# Binding an exposed strand of DNA polymerase IV

An isoleucine sits on an exposed β-strand of DNA polymerase IV, a hydrophobic spot among lysines and arginines. The starting design, a 90-residue minibinder, lays its second strand alongside this strand and its first helix across the sheet. Every structure and binding effect here comes from computation rather than experiment.

Target: MDAFFASVEQRDAPELKGKPVAVGGSSGRGVVAAASYEARVFGVRSAMPSVTAIRRCPDLIFVRPRFEVYKAVSQQIREIFLDYTDLVEPLSLDEAYLDVTENRRNLPSATATAEEIRARILAVTGLTASAGISYNKFLAKLASDMNKPNGQFVIPVKAGPRVVASLPVGKFHGIGPKTVERMEALGIRTGADLAAWSLPDLQRTFGKAGGWYHGIARAQDDRPVRPNRVRKSSGSETTFHSDLTDPESIEERVLAMADDVWEWVEKTGQHGRTVTVKAKYADFRIVTRSRTLAHPVRDRATLHATARSLIATLYPLRTGLRLVGVTMAGFGAEEPPSGQLDLL

Starting binder: SVEEQFRYRSEKPMTEEEIEEVLRRLHDVSLMIVDALDPESEVEVDQEEEMVQRPEGLGWVPVFTRSINRRLSPELRQRVEDELREILGV

Here is the predicted structure of the unmutated complex.
Amino acid sequence: MDAFFASVEQRDAPELKGKPVAVGGSSGRGVVAAASYEARVFGVRSAMPSVTAIRRCPDLIFVRPRFEVYKAVSQQIREIFLDYTDLVEPLSLDEAYLDVTENRRNLPSATATAEEIRARILAVTGLTASAGISYNKFLAKLASDMNKPNGQFVIPVKAGPRVVASLPVGKFHGIGPKTVERMEALGIRTGADLAAWSLPDLQRTFGKAGGWYHGIARAQDDRPVRPNRVRKSSGSETTFHSDLTDPESIEERVLAMADDVWEWVEKTGQHGRTVTVKAKYADFRIVTRSRTLAHPVRDRATLHATARSLIATLYPLRTGLRLVGVTMAGFGAEEPPSGQLDLL
Amino acid sequence: SVEEQFRYRSEKPMTEEEIEEVLRRLHDVSLMIVDALDPESEVEVDQEEEMVQRPEGLGWVPVFTRSINRRLSPELRQRVEDELREILGV
């Protein structure tokens, strides 16, 4: 998606079209959540402090984020993706990897699939999207930036090594500004320069990342697209009117959230192996505690006992809690029913 | 007890909503770990986010700490690190 939050705001407020817009708070502690393409010309970027963005672009218009709208638009887009493939790996509300090698619409190519998806996104949401098409995640990500905005770009298998060889290291996804400076200091300016280093030398110089750099310098990336299953988790959470410190009161609320999850379990018949409790402290610090059981949770009492045990690991509390939640995940319906599970 | 720990500091400030999205995606990494371990083994994963001041004093960034009560093979640990790099953009 092209400048997602800002594009939604420009869609919904025509007077903002063509103007430098930043989604976020303009206060001294605010950051830019998204910048329109007009604002990006002035160097305004997501996660930039709002005061810095204003200095770079004095005409910058700030709008308050509407996350419920952004989530709704993201869901519309995800539903479009699922018409073509189950192999969808979301990275954020506005970005995902798709593996369309075997697509449900029987389209002749990934290029044709991407064209149809982008057209449907525009028709359904009124927003433009960009796509990168290639044979692995790294090159697809790289290609997605090559014809932005509202475009797509294909890196075929035969072109992959050549594209990487000529690419400045600053353009590699996963190589940050400090690493770029270090690489340039070592004489590594392009993928070809990076590819000239042996695996042991890269590992010695860059540690754990050396293996990754070695592979991507050769246009190699074997990471699969991992689908975001439609039902990865089911959860409930609540924010308190006033912060709670009393363990008994906190457990009561945790169990209430567990009951909401169990109602979903009763409606769907899906049983997960993983129970997670979430707590947000008065200072907004977030913690989670997860336990994966040997077998799916089959009754309410087990869910309750597990959730109670998990929340208890937070005691003694640092401060009061303002939110608790319970989530169930690990619905391995396709994997657990395999014939291998009849081994008693 | 903690057998494996992963600690990552964001290179840039994040909004609360961005932090929560990262935490949701990190939860998916927990599911990958479970899939790679003994099917009958119980696993506990603790996650914590906290804001820390940048070393340069230029604002606050989140640090994500992930603690696992199972030792991971070098291959699985590398897979986890690759997923975290993808999620955090590092």

The isoleucine is the target's I286. Changes are always in the binder, and residues numbered above 90 always belong to the target. Each step starts from the baseline, the best design so far.

## The paired strand and its surroundings

Step 1 combines E11F, E40P and Q47E. E11 and E40 graze the target's P177 and A294, while Q47 hydrogen-bonds to T288, including backbone to backbone. The set is predicted to weaken binding greatly. No reliable pose emerges, so contacts cannot identify the cause.

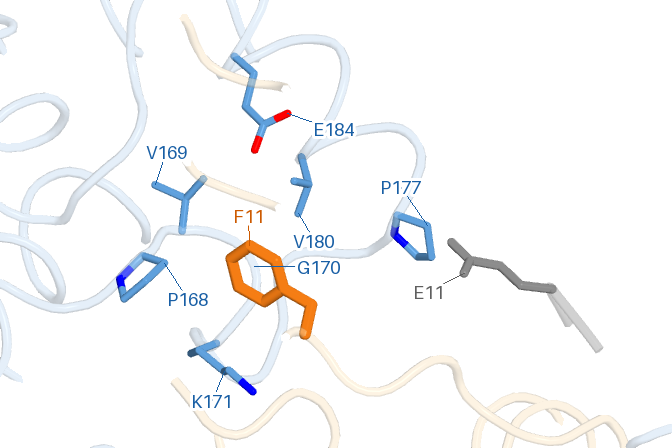
E11F overlaid on the baseline pose near target P177 and V180, with the old side chain gray, the new one orange and target residues blue. The close-ups each come from a single predicted structure, whose polar contacts are dashed; a bond that most other predictions lack is treated as absent in the text.

Step 2 makes K12A, H27L, Q47P and E49M. K12 has no lasting partner, H27 brushes the target's sheet, and Q47 and E49 pair with the backbones of T288 and I286. Predicted binding weakens sharply, and the binder cannot be placed with confidence. Proline lacks the backbone NH used in strand pairing, making Q47P a plausible suspect.

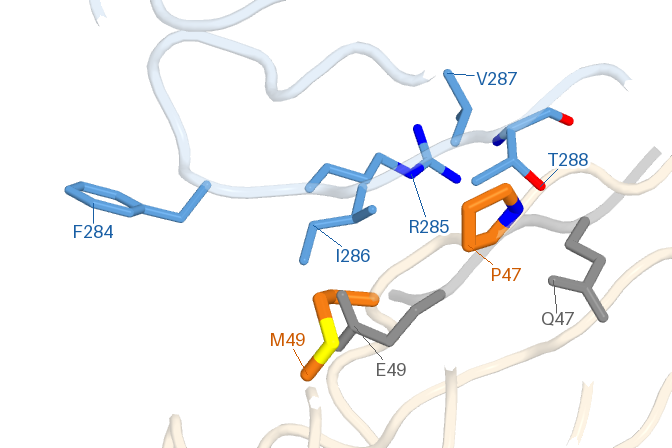
E49M and Q47P overlaid on the baseline pose beside target F284 through T288.

Step 3 tries V34P, E40R, E48Y and E49A. V34 rests on T292, E40 grazes A294, E48 touches V287 and forms a salt bridge with R285, and E49 pairs with I286. Together they are predicted to weaken binding severely, leaving no dependable pose. Proline may disrupt the helix, and removing three acids may reduce attraction to this basic site.

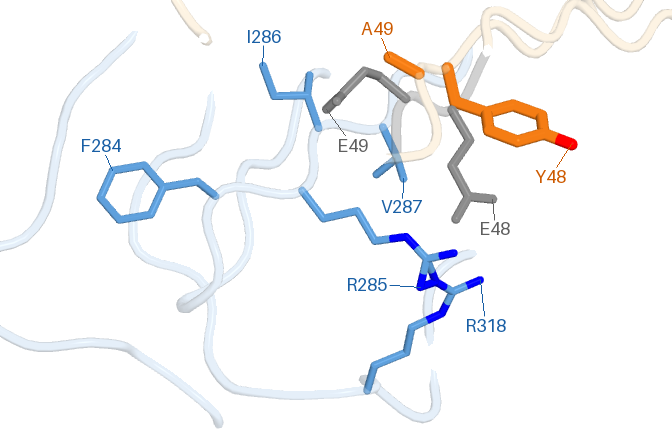
E48Y and E49A overlaid on the baseline pose near target R285, I286 and V287.

Step 4 brings E20K, E49D and E83W. On the first helix, E20 bridges to K278 and K280, touches I286 and lies near the acidic E237; E49 pairs with I286, and E83 skims R226. Binding is predicted to weaken. In a different pose, D49 pairs with T288, while K20 and W83 hold no steady contacts. Repulsion between K20 and the target's lysines may contribute.

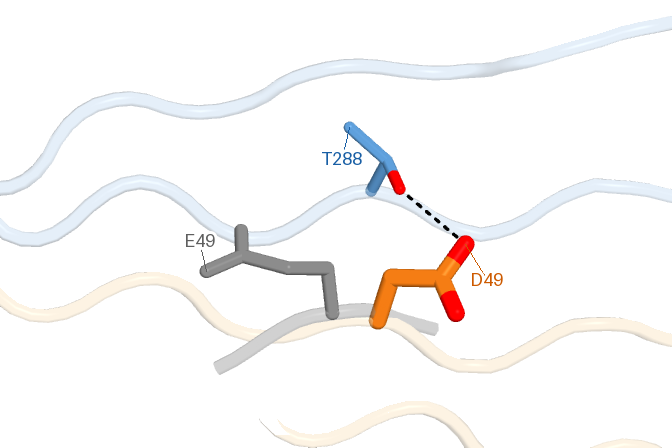
E49D beside target T288, with the old binder overlaid on the new pose.

## The helices and flanking loops

Step 5 is V90N, at the binder's C-terminus, where valine just reaches G174. Predicted binding is essentially unchanged, and the change is not kept. Asparagine finds no lasting partner, suggesting that this end contributes little.

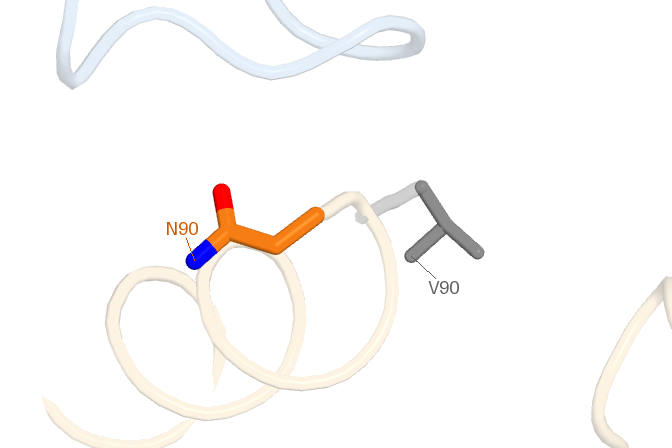
V90N, with no target residue near enough to draw.

Step 6 makes E16L, replacing a first-helix glutamate that bridges to K280. This alone is predicted to weaken binding. The pose shifts, and leucine lies against the target's A33 and F284. Those hydrophobic contacts apparently do not make up for losing an acid near a basic surface.

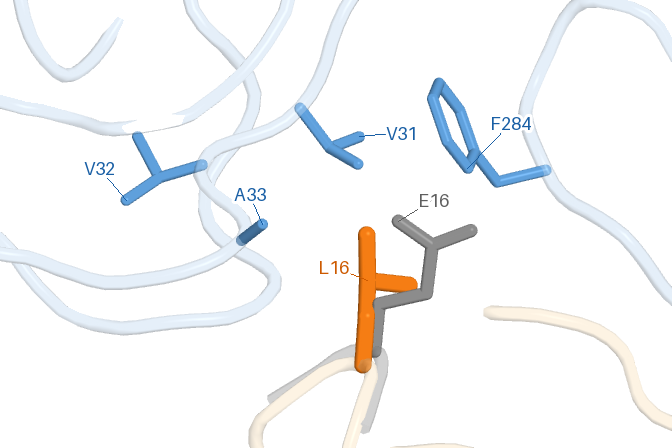
E16L with target V31, V32, A33 and F284.

Step 7 joins R25M, E40F and E81A. R25 and E40 lightly touch the target's L91 and A294, and E81, on the second helix, leans on K208. The prediction is much weaker binding, with no trustworthy pose to explain it.

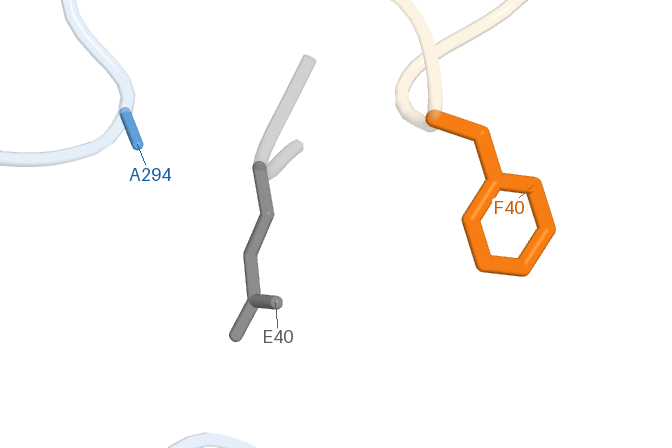
E40F overlaid on the baseline pose beside target A294.

Step 8 introduces E18S, R25L and E42Q. E18 has no regular contact, R25 grazes the target's L91, and E42 rests against L293. These too are predicted to weaken binding greatly. The binder's placement becomes uncertain; the loss of two acids is one possible cause. The starting design remains the baseline.

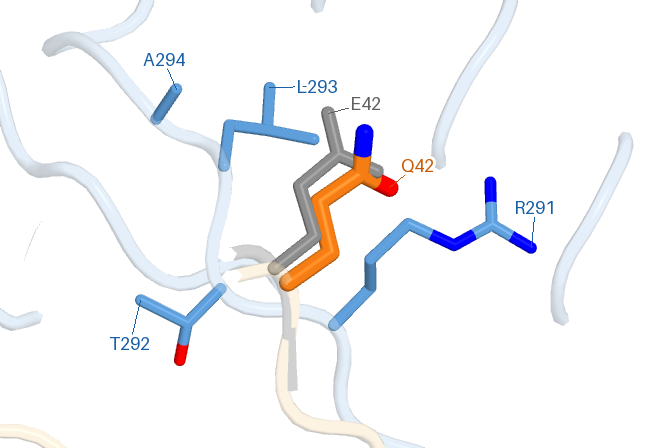
E42Q overlaid on the baseline pose near target R291 through A294.

## Around I286 and the loop beside A294

Step 9 combines P13V, E17D, E44D and E49H. P13 skims the target's V31 and A47, E17 has no steady partner, E44 bridges to R291, and E49 pairs with I286. The combination is predicted to strengthen binding, and all four changes enter the baseline.

V13 now sits against the target's A47, D17 bridges to the target's K71, and D44 retains R291. H49 lies against R285 and I286 and hydrogen-bonds to the I286 backbone. The shifted pose brings E40 onto H295 and moves E20 away from E237, but breaks the E16–K280 and E20–K278 bridges, so neither seems indispensable. The added contacts may outweigh these losses, though no single change can be credited.

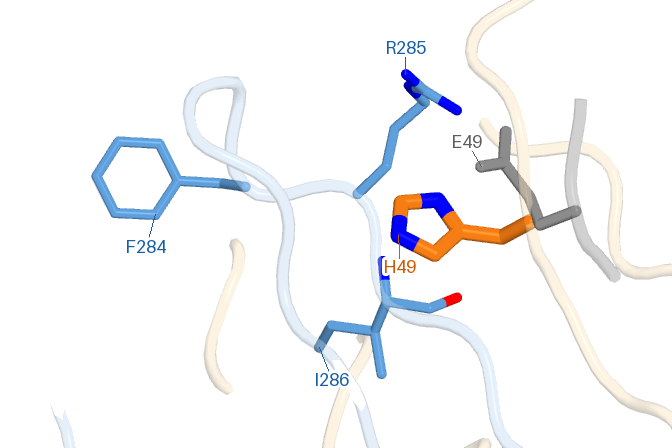
E49H with target F284, R285 and I286.

Step 10 tests E40T in the loop before the paired strand, where glutamate presses against A294 and H295. Predicted binding strengthens, and T40 is carried forward. Threonine only brushes R273 and A294, but the pose adjusts and E20 regains K278. A smaller side chain here may let the binder seat better elsewhere.

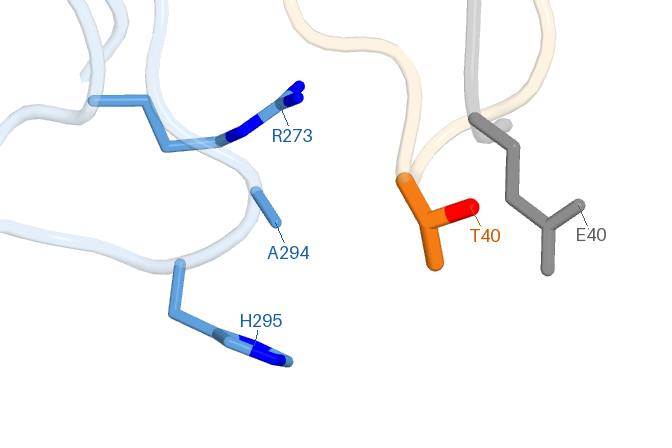
E40T with target R273, A294 and H295.

Step 11 makes L23F, R25K and E86K. L23, on the first helix, touches I286; R25 and E86 have no steady contacts in this baseline. The trio is predicted to strengthen binding and is kept. F23 covers both I286 and T288, while neither new lysine engages the target. As the pose shifts, E48 gains a bridge to R289 and H27 leaves T276. The broader aromatic surface is a likely contributor, although it is not tested alone.

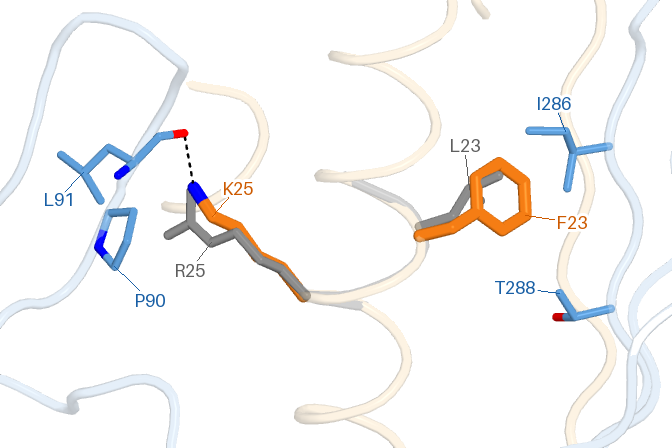
L23F and R25K with target P90, L91, I286 and T288.

## The sheet's edge and face

Step 12 tries D38S, V43T, Q47M and Q78M. D38 grazes R273, V43 and Q47 pair with the backbones of T292 and T288, and Q78 has no stable partner. Binding is predicted to weaken substantially. S38 still grazes R273 and M78 stays free, but T43 and M47 make only glancing contacts. The S41–R273 hydrogen bond and E42–A294 contact also disappear, suggesting that the strand and its loop have loosened.

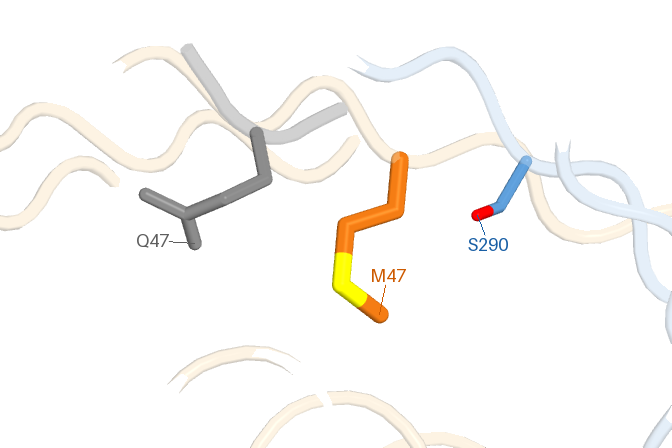
Q47M beside target S290.

Step 13 groups E20K, L31A, D82L and R85Y. E20 holds K278, K280 and I286, L31 rests on A329, and D82 and R85 lack steady contacts. A large weakening of binding is predicted, with no credible pose. As in step 4, charge reversal at position 20 is suspect, and alanine may also leave a gap over A329.

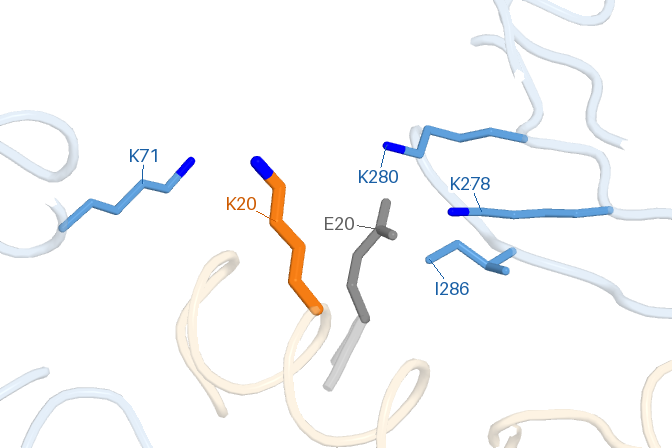
E20K overlaid on the baseline pose near target K71, K278, K280 and I286.

Step 14 isolates H49M, replacing the histidine that contacts R285 and I286. The change is predicted to weaken binding. M49 pairs backbone to backbone with I286 but lacks histidine's packing. Meanwhile E20 slips off I286, E48 trades R289 for R285, and E50 meets R285. Histidine's flat, polar ring may therefore support a better fit than backbone pairing alone.

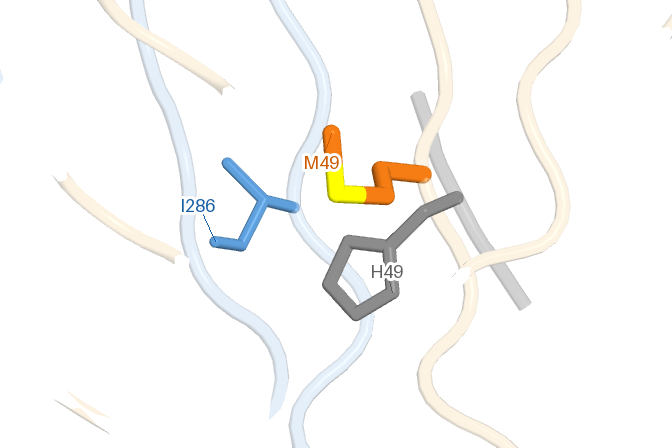
H49M beside target I286.

Step 15 applies E16M, E20R, V45I and Q47D. E16 touches F284, E20 bridges to K278 and K280, and V45 and Q47 pair with S290 and T288. Predicted binding is far weaker, and the pose is unresolved. A positive residue facing the lysines could again be responsible, as could the strand changes.

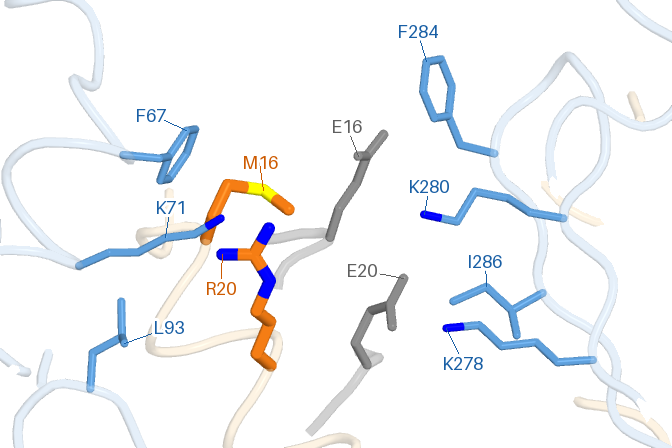
E20R and E16M overlaid on the baseline pose near target K278, K280, F284 and I286.

Step 16 combines D17E, F23M, L31Y and T40Q. D17 now has no steady partner, F23 covers I286 and T288, L31 meets A329, and T40 skims R273, A294 and H295. The set is predicted to weaken binding. E17 stays free, M23 holds only I286, Y31 retains A329, and Q40 reaches H295. Although H27, E42 and Q47 gain contacts, losing the ring at 23 or adding bulk at 31 or 40 may cost more.

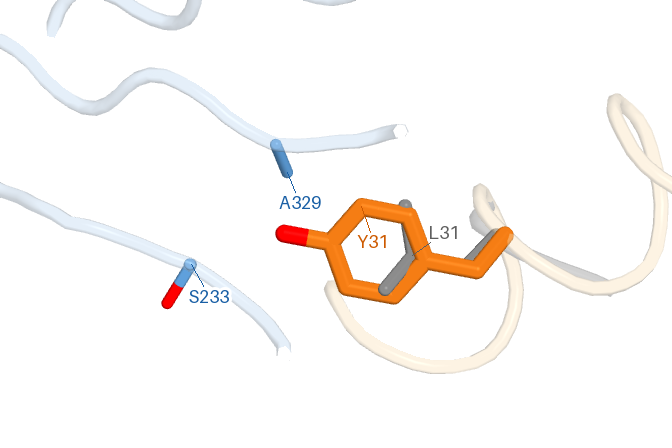
L31Y beside target S233 and A329, with the old binder overlaid on the new pose.

## The whole interface

The best design is the baseline from step 11, carrying P13V, E17D, L23F, R25K, E40T, E44D, E49H and E86K. Its interface is modelled with confidence, and it is predicted to bind far more strongly than the start.

Final binder: SVEEQFRYRSEKVMTEDEIEEVFRKLHDVSLMIVDALDPTSEVDVDQEHEMVQRPEGLGWVPVFTRSINRRLSPELRQRVEDELRKILGV

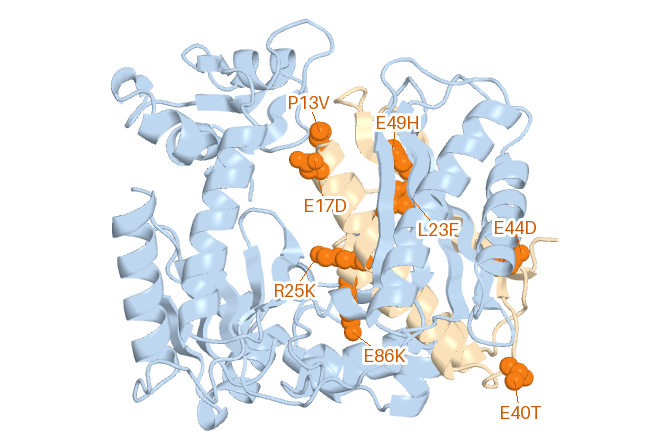
The final complex, with the target pale blue, the binder pale orange and side chains that differ from the start as orange spheres.

The predictions favor a binder that extends the target's sheet. Binder V43, V45 and Q47 pair with the backbones of T292, S290 and T288, while acids at 44, 46 and 48 meet R291 and R289. In the preceding loop, the backbones of P39 and S41 hold R273, and threonine is preferred to glutamate at 40.

Around the target's I286, the favored arrangement has histidine at 49, an acid at 20 facing K278 and K280, and a large hydrophobic side chain, probably aromatic, at 23. Hydrophobic L31 and V34 seat the helix on A329 and T292, and glutamate fares better than leucine at 16.

The predictions argue against positive charge at 20, proline within the contacting helix or strand, and replacing Q47, although each of these warnings rests on steps that make several changes at once.